The target is a TusA-family sulfurtransferase from Bacilli, or possibly one domain of it. The site, engaged here by an antibody Fv, spans two helices and the loops leading into them.

Target sequence: MSVDKVLDVKGLACPMIVKTKKAMDELEPGQVLEIYATDKGAKNDLTAWAKSSGHELLKHEEENGVLKS

Starting Fv: VH: QVQLVQSGAEVKKPGASVKVSCRASGYISDYDSISWVRQAPGQGLEWMGWIFPTVDVSDYSQKLQGRVTMTTDTSTNTVYMELRTLQSDDTAVYYCARIKYSDTPDDNSKNTFVWGQGTTVTVSS VL: DVVMTQSPLSLPVTLGQPASISCRSSQSLVNYYGNNLLNWFQQGPGQSPRRLIYKASNRDSGVPDRFSGSGSGTDFTLKISRVEAEDVGVYYCMQEIHSRLTFGGGTKVEIK

One helix offers hydrophobic Cys14, Pro15, Ile17 and Val18, bordered by lysines. The other carries Asp45, while the loops present Gly11 and Asp39.

Antibody residues are marked HC (heavy chain) or LC (light chain), and unmarked residues belong to the target. Numbering is sequential along each chain rather than by an antibody scheme. All structures and outcomes are computed predictions, not laboratory measurements. Each variant is built from and compared with the parent, the best design so far, and its changes carry forward only if it does better.

## Variant 1

LC Asn31, in CDR-L1, rests against Gly11 and hydrogen-bonds to its backbone. Is LC Asn31→Ile predicted to harm or help the complex?

Result: Neither; it is roughly neutral. Isoleucine touches Gly11, Leu12, Ala13 and Asp39, so wider contact may offset the lost hydrogen bond.

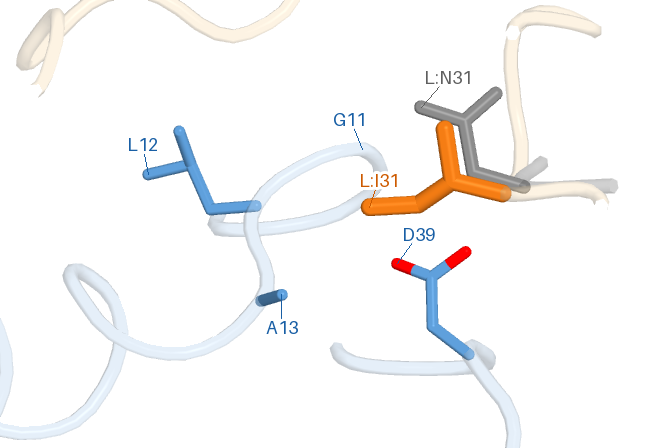
LC Asn31→Ile, with the old side chain gray, the new one orange, and target Gly11, Leu12, Ala13 and Asp39 blue. In every panel, a dashed line is a polar contact in that particular model; the text goes by what most predictions agree on, which may be fewer bonds.

## Variant 2

In CDR-H2, HC Trp50 covers Cys14 and Ile17, and HC Phe52 covers Cys14 and Val18. Would HC Trp50→Phe with HC Phe52→Asn be preferred over the parent?

Result: No, the parent is predicted to bind better. The new phenylalanine keeps only Cys14, and asparagine just grazes Val18. Smaller side chains probably cover this hydrophobic patch less well.

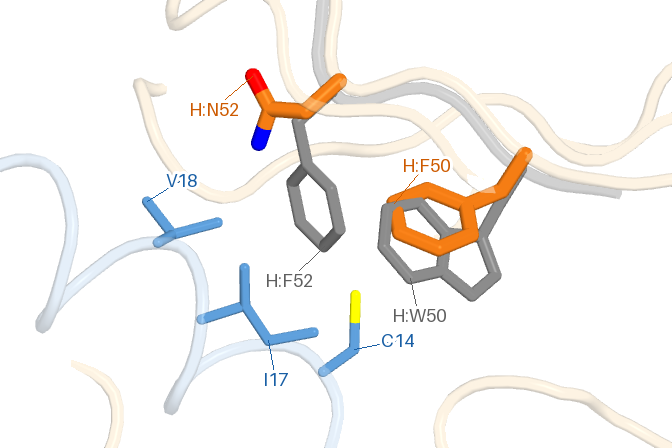
HC Trp50→Phe and HC Phe52→Asn beside Cys14, Ile17 and Val18.

## Variant 3

HC Pro105, in CDR-H3, brushes Leu12 and Lys19. LC His98, in CDR-L3, contacts Lys40 and hydrogen-bonds to the Gly41 backbone. Does HC Pro105→His with LC His98→Gln make a stronger or weaker predicted binder?

Result: Neither; it is about equivalent. The new histidine reaches Val9 and the Lys10 backbone, while glutamine hardly meets the target. Gain and loss may cancel.

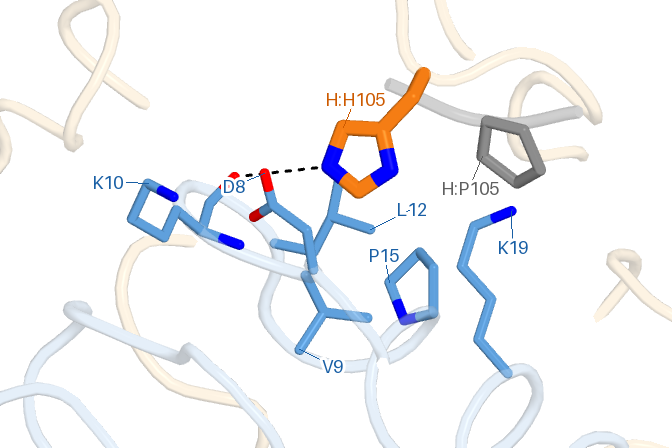
HC Pro105→His near Val9, Lys10, Leu12 and Lys19.

## Variant 4

HC Phe52 lies against Cys14 and Val18, and HC Tyr101, in CDR-H3, against Pro15. Is HC Phe52→Ser with HC Tyr101→Phe harmful or helpful?

Result: Harmful, by prediction. HC Phe101 keeps the Pro15 contact, but serine only skims Val18, which HC Tyr31 also releases. Losing the HC Phe52 ring is the likelier cause, though it is not tested alone.

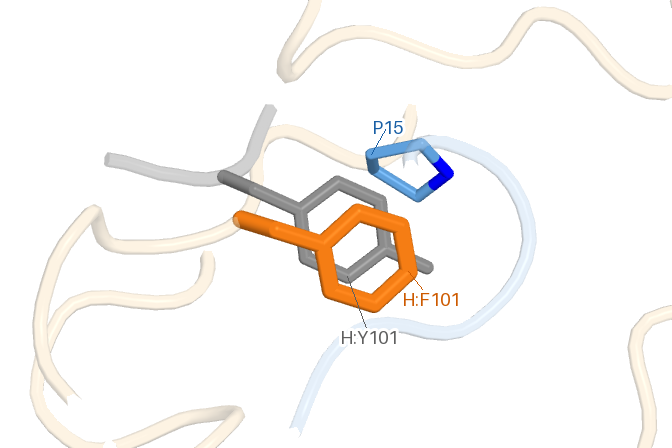
HC Tyr101→Phe beside Pro15, with the parent laid onto the new pose.

## Variant 5

HC Val55, in CDR-H2, touches Val18, and LC Tyr32, in CDR-L1, touches Lys10 and Thr38. Would HC Val55→Lys with LC Tyr32→Arg be preferred over the parent?

Result: No, the parent is predicted to bind far better. The variant cannot be placed reliably, so contacts offer no explanation. Repulsion between the added positive charges and the target's lysines is one possibility.

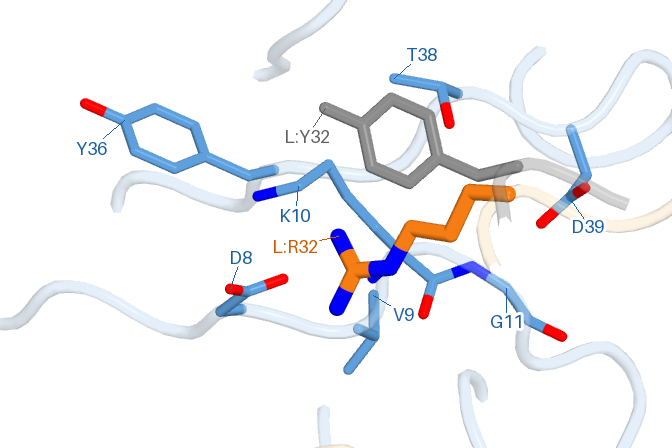
LC Tyr32→Arg near Lys10, Thr38 and Asp39, with the variant laid onto the parent's pose.

## Variant 6

LC Asn31 hydrogen-bonds to Gly11, while LC Ile97, in CDR-L3, grazes Ala13 and Asp39. Is the variant with LC Asn31→Leu and LC Ile97→Leu a stronger or weaker binder?

Result: Neither; predicted binding is about the same. LC Leu31 meets Gly11 and Ala13 without the hydrogen bond, apparently another even trade, and LC Leu97 remains peripheral.

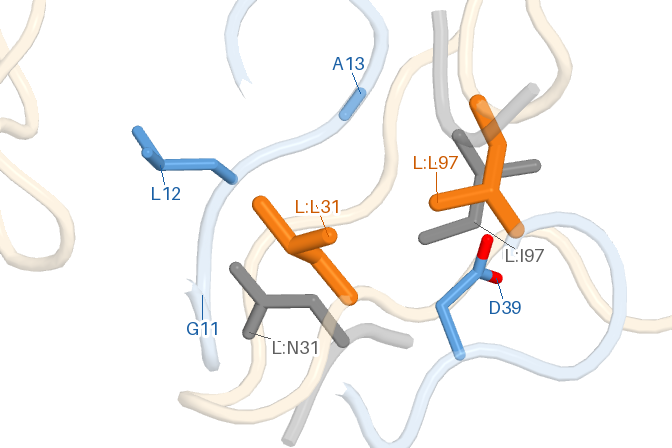
LC Asn31→Leu and LC Ile97→Leu near Gly11, Ala13 and Asp39.

## Variant 7

LC Ile97 scarcely reaches Ala13 and Asp39, and LC His98 sits against Lys40 and Gly41. Is LC Ile97→Tyr with LC His98→Arg harmful or helpful?

Result: Helpful in the prediction, and this variant becomes the parent. Tyrosine leans on Asp39, arginine forms a salt bridge with Asp45, and both hydrogen-bond to the Lys40 backbone. Together these gains seem to outweigh losses that include the hydrogen bond from LC Ser99 to Asp45.

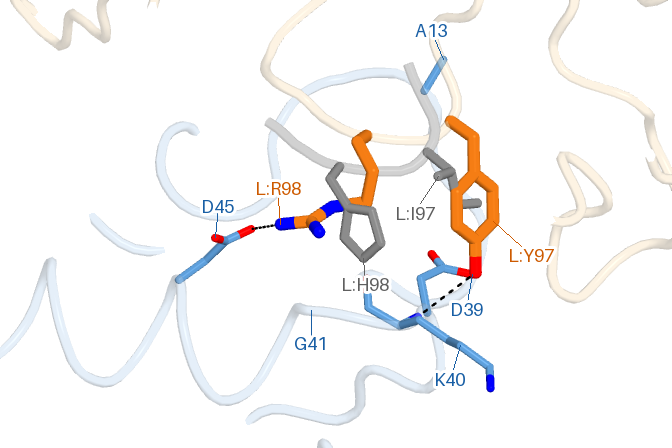
LC Ile97→Tyr and LC His98→Arg with Asp39, Lys40, Gly41 and Asp45.

## Variant 8

HC Thr104, in CDR-H3, has no consistent target contact. Would HC Thr104→Ala be preferred over the parent?

Result: No; neither is predicted to bind better. The alanine backbone hydrogen-bonds to Lys19, but CDR-L3 loses some packing against Asp39 and Gly41, perhaps cancelling the gain.

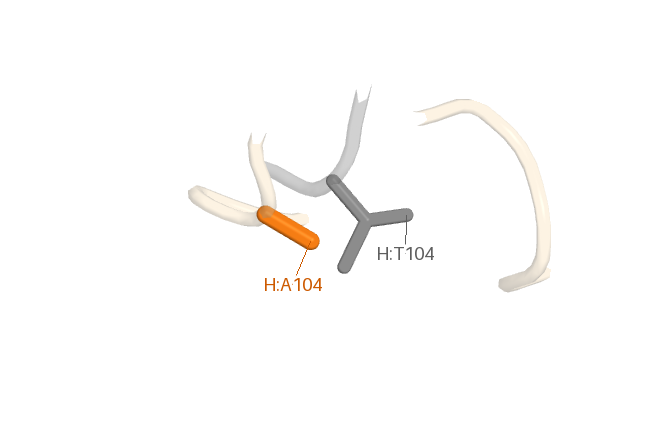
HC Thr104→Ala, with no target residue close enough to draw.

## Variant 9

In the current parent, LC Ser99 of CDR-L3 touches Pro15. Which better describes LC Ser99→Ile, a stronger binder or a weaker one?

Result: A stronger predicted binder, and the new parent. Isoleucine nestles among Ala13, Cys14, Ile17 and Asp45, and its backbone hydrogen-bonds to Asp45. The larger, nonpolar side chain probably fills space between the helices that serine leaves open.

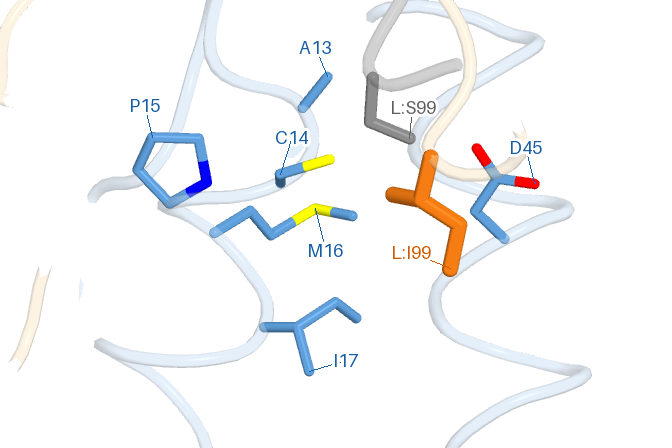
LC Ser99→Ile among Ala13, Cys14, Pro15, Ile17 and Asp45.

## Variant 10

HC Asn108, in CDR-H3, makes no lasting contact with the target. Is HC Asn108→Asp predicted to harm or help?

Result: Neither; it is roughly neutral. Aspartate also finds no partner, so its charge presumably matters little.

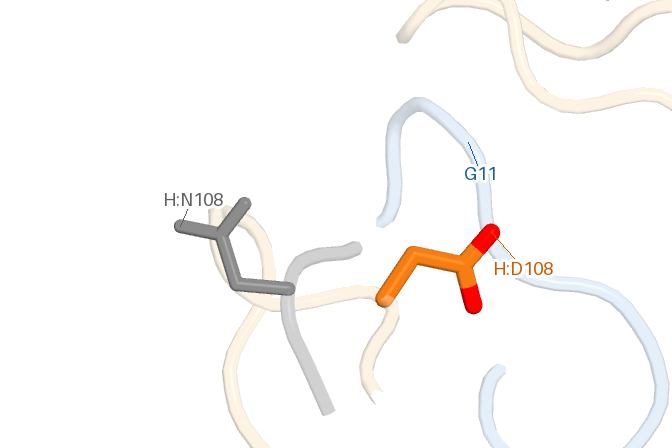
HC Asn108→Asp, shown with Gly11.

## Variant 11

HC Asp106, in CDR-H3, brushes Leu12. LC Tyr32 lies along Lys10, and its backbone hydrogen-bonds to Asp39. Would HC Asp106→Thr with LC Tyr32→Glu be preferred over the parent?

Result: No, the parent is expected to bind better. Glutamate hydrogen-bonds to the backbones of Gly11, Thr38 and Asp39, but threonine sits clear of the target and LC Tyr97 loses Gly41. Those losses, or placing an acid near Asp39, may outweigh the new bonds.

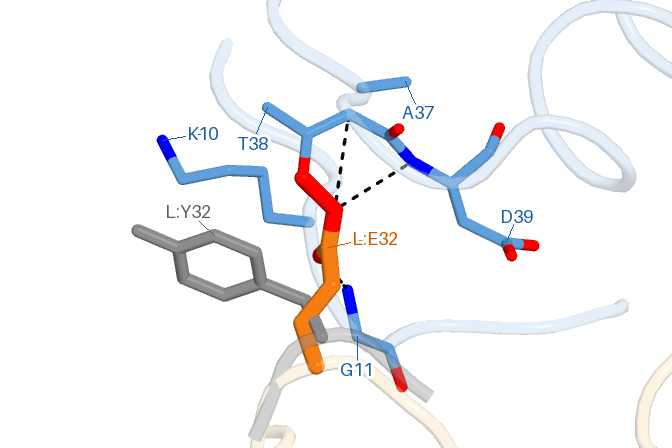
LC Tyr32→Glu beside Lys10, Gly11, Thr38 and Asp39.

## Variant 12

HC Trp50 covers Cys14 and Ile17, and LC Asn31 hydrogen-bonds to Gly11. Does HC Trp50→Thr with LC Asn31→His give a stronger or weaker binder?

Result: A far weaker one, as modelled. Histidine contacts Gly11 through Ala13 and hydrogen-bonds to Asp39, but threonine falls short of the target, and LC Tyr32 and LC Tyr97 lose hydrogen bonds. Removing the large ring is a plausible cause, though not an isolated one.

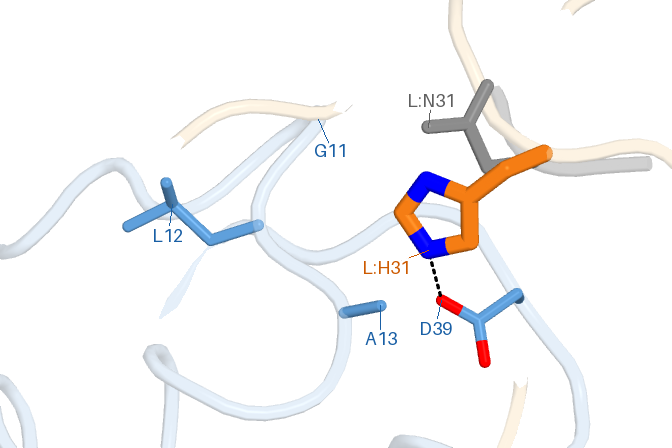
LC Asn31→His near Gly11, Leu12, Ala13 and Asp39.

## Variant 13

LC Asn31 engages Gly11, and LC Tyr32 meets Lys10 and Asp39. Is LC Asn31→Arg with LC Tyr32→Glu harmful or helpful?

Result: Helpful to predicted binding, and both changes carry forward. Arginine forms a salt bridge with Asp39, touches Ala13 and hydrogen-bonds to the Leu12 backbone. Glutamate again bonds to the backbones of Gly11, Thr38 and Asp39. Arginine may offset the repulsion between glutamate and Asp39, a compensation that variant 11 lacks.

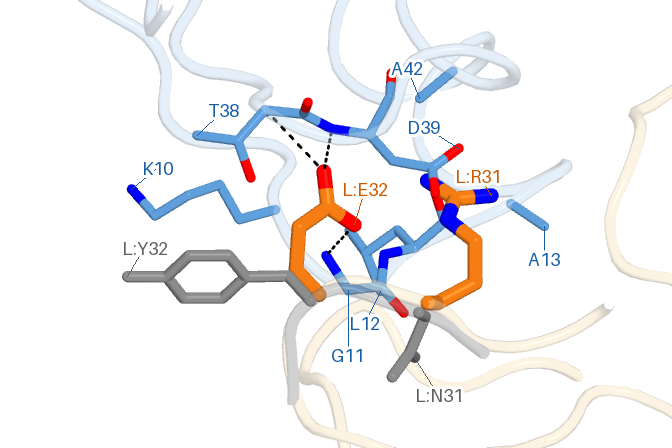
LC Asn31→Arg and LC Tyr32→Glu with Gly11, Leu12, Thr38 and Asp39.

## Variant 14

HC Val57, in CDR-H2, rests against Lys21 and Trp49. Would HC Val57→Asp be preferred over the parent?

Result: No; neither has the predicted advantage. Aspartate still touches Lys21 and hydrogen-bonds to Trp49, suggesting that this position tolerates polar or nonpolar contact.

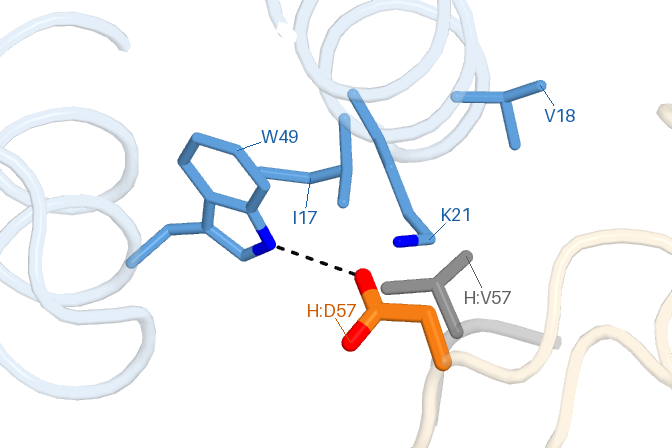
HC Val57→Asp beside Lys21 and Trp49.

## Variant 15

LC Tyr97 lies against Asp39 and Gly41, hydrogen-bonding to both. Does LC Tyr97→Gln give a stronger or weaker binder?

Result: Neither; computed binding is about equivalent. Glutamine keeps only the Asp39 hydrogen bond, so the ring appears dispensable in this parent.

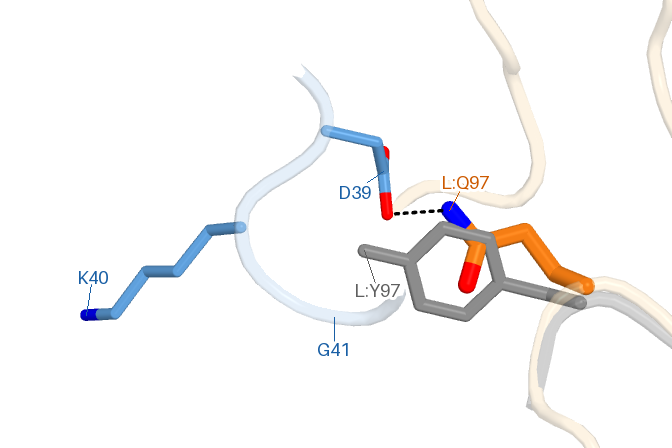
LC Tyr97→Gln near Asp39, Lys40 and Gly41.

## Variant 16

HC Tyr31, in CDR-H1, covers Pro15, Val18 and Lys19, while LC Glu32 bonds to the backbone of both target loops. Is HC Tyr31→Trp with LC Glu32→Tyr harmful or helpful?

Result: Harmful to the modelled complex. Tryptophan touches the same residues as before. The restored tyrosine meets Lys10, Thr38 and Asp39 but lacks glutamate's bonds to the target backbone. That may explain the decline, although tryptophan's bulk could contribute.

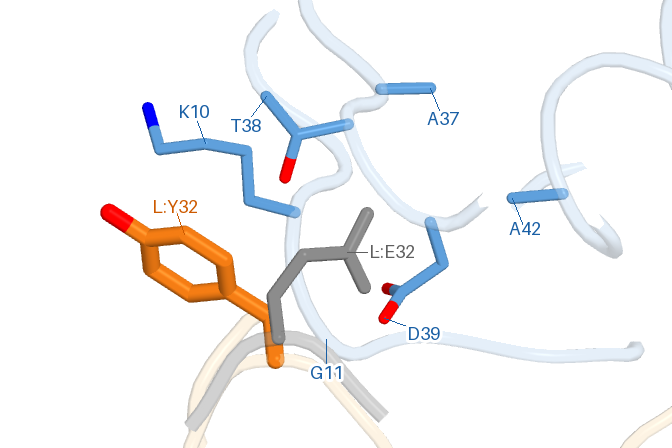
LC Glu32→Tyr beside Lys10, Gly11, Thr38 and Asp39.

## Variant 17

HC Asp30, in CDR-H1, forms a salt bridge with Lys22. LC Arg31 forms one with Asp39 and also engages Leu12 and Ala13. Would HC Asp30→Gln with LC Arg31→Lys be preferred over the parent?

Result: No, the parent is predicted to bind far better. Glutamine trades the Lys22 salt bridge for a hydrogen bond. Lysine still pairs with Asp39 but loses Leu12 and Ala13, perhaps because it lacks arginine's broad, branched tip. Either change, or both, could be responsible.

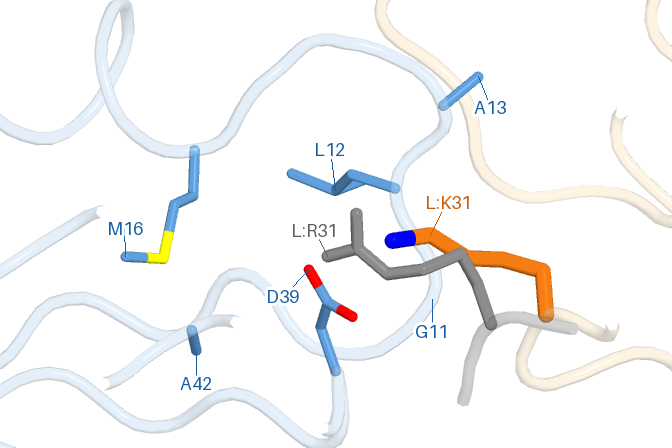
LC Arg31→Lys near Leu12, Ala13 and Asp39.

## The best design

Variant 13 is the best overall and is predicted to bind far better than the start, with a confidently modelled interface. It carries LC Asn31→Arg, LC Tyr32→Glu, LC Ile97→Tyr, LC His98→Arg and LC Ser99→Ile.

Final Fv: VH: QVQLVQSGAEVKKPGASVKVSCRASGYISDYDSISWVRQAPGQGLEWMGWIFPTVDVSDYSQKLQGRVTMTTDTSTNTVYMELRTLQSDDTAVYYCARIKYSDTPDDNSKNTFVWGQGTTVTVSS VL: DVVMTQSPLSLPVTLGQPASISCRSSQSLVREYGNNLLNWFQQGPGQSPRRLIYKASNRDSGVPDRFSGSGSGTDFTLKISRVEAEDVGVYYCMQEYRIRLTFGGGTKVEIK

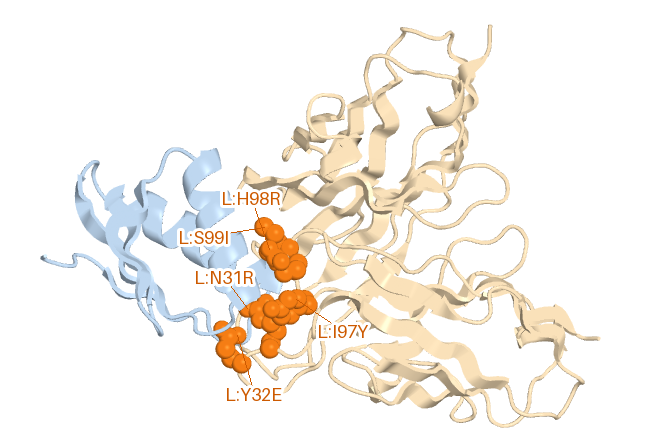
The final complex, with the target pale blue, the binder pale orange and the side chains that differ from the start as orange spheres.

## What this target wants

The predictions favor hydrophobic cover from Cys14 to Val18: aromatic rings at HC 50 and HC 52, supported by HC Tyr31 and HC Tyr101, and isoleucine at LC 99, the only gain traced to a single change.

Around that patch they favor complementary charges, with LC Arg31 at Asp39, LC Arg98 at Asp45 and HC Asp30 at Lys22. LC Glu32, which hydrogen-bonds to the target's loop backbones, is favored in company with LC Arg31. HC 57, HC 104, HC 108 and LC 97 tolerate the replacements tried.

The predictions argue against shrinking the CDR-H2 aromatics, adding positive charge at HC 55 and LC 32 together, or giving up both HC Asp30 and LC Arg31. Each of these warnings rests on paired changes, so the share of any one residue remains uncertain.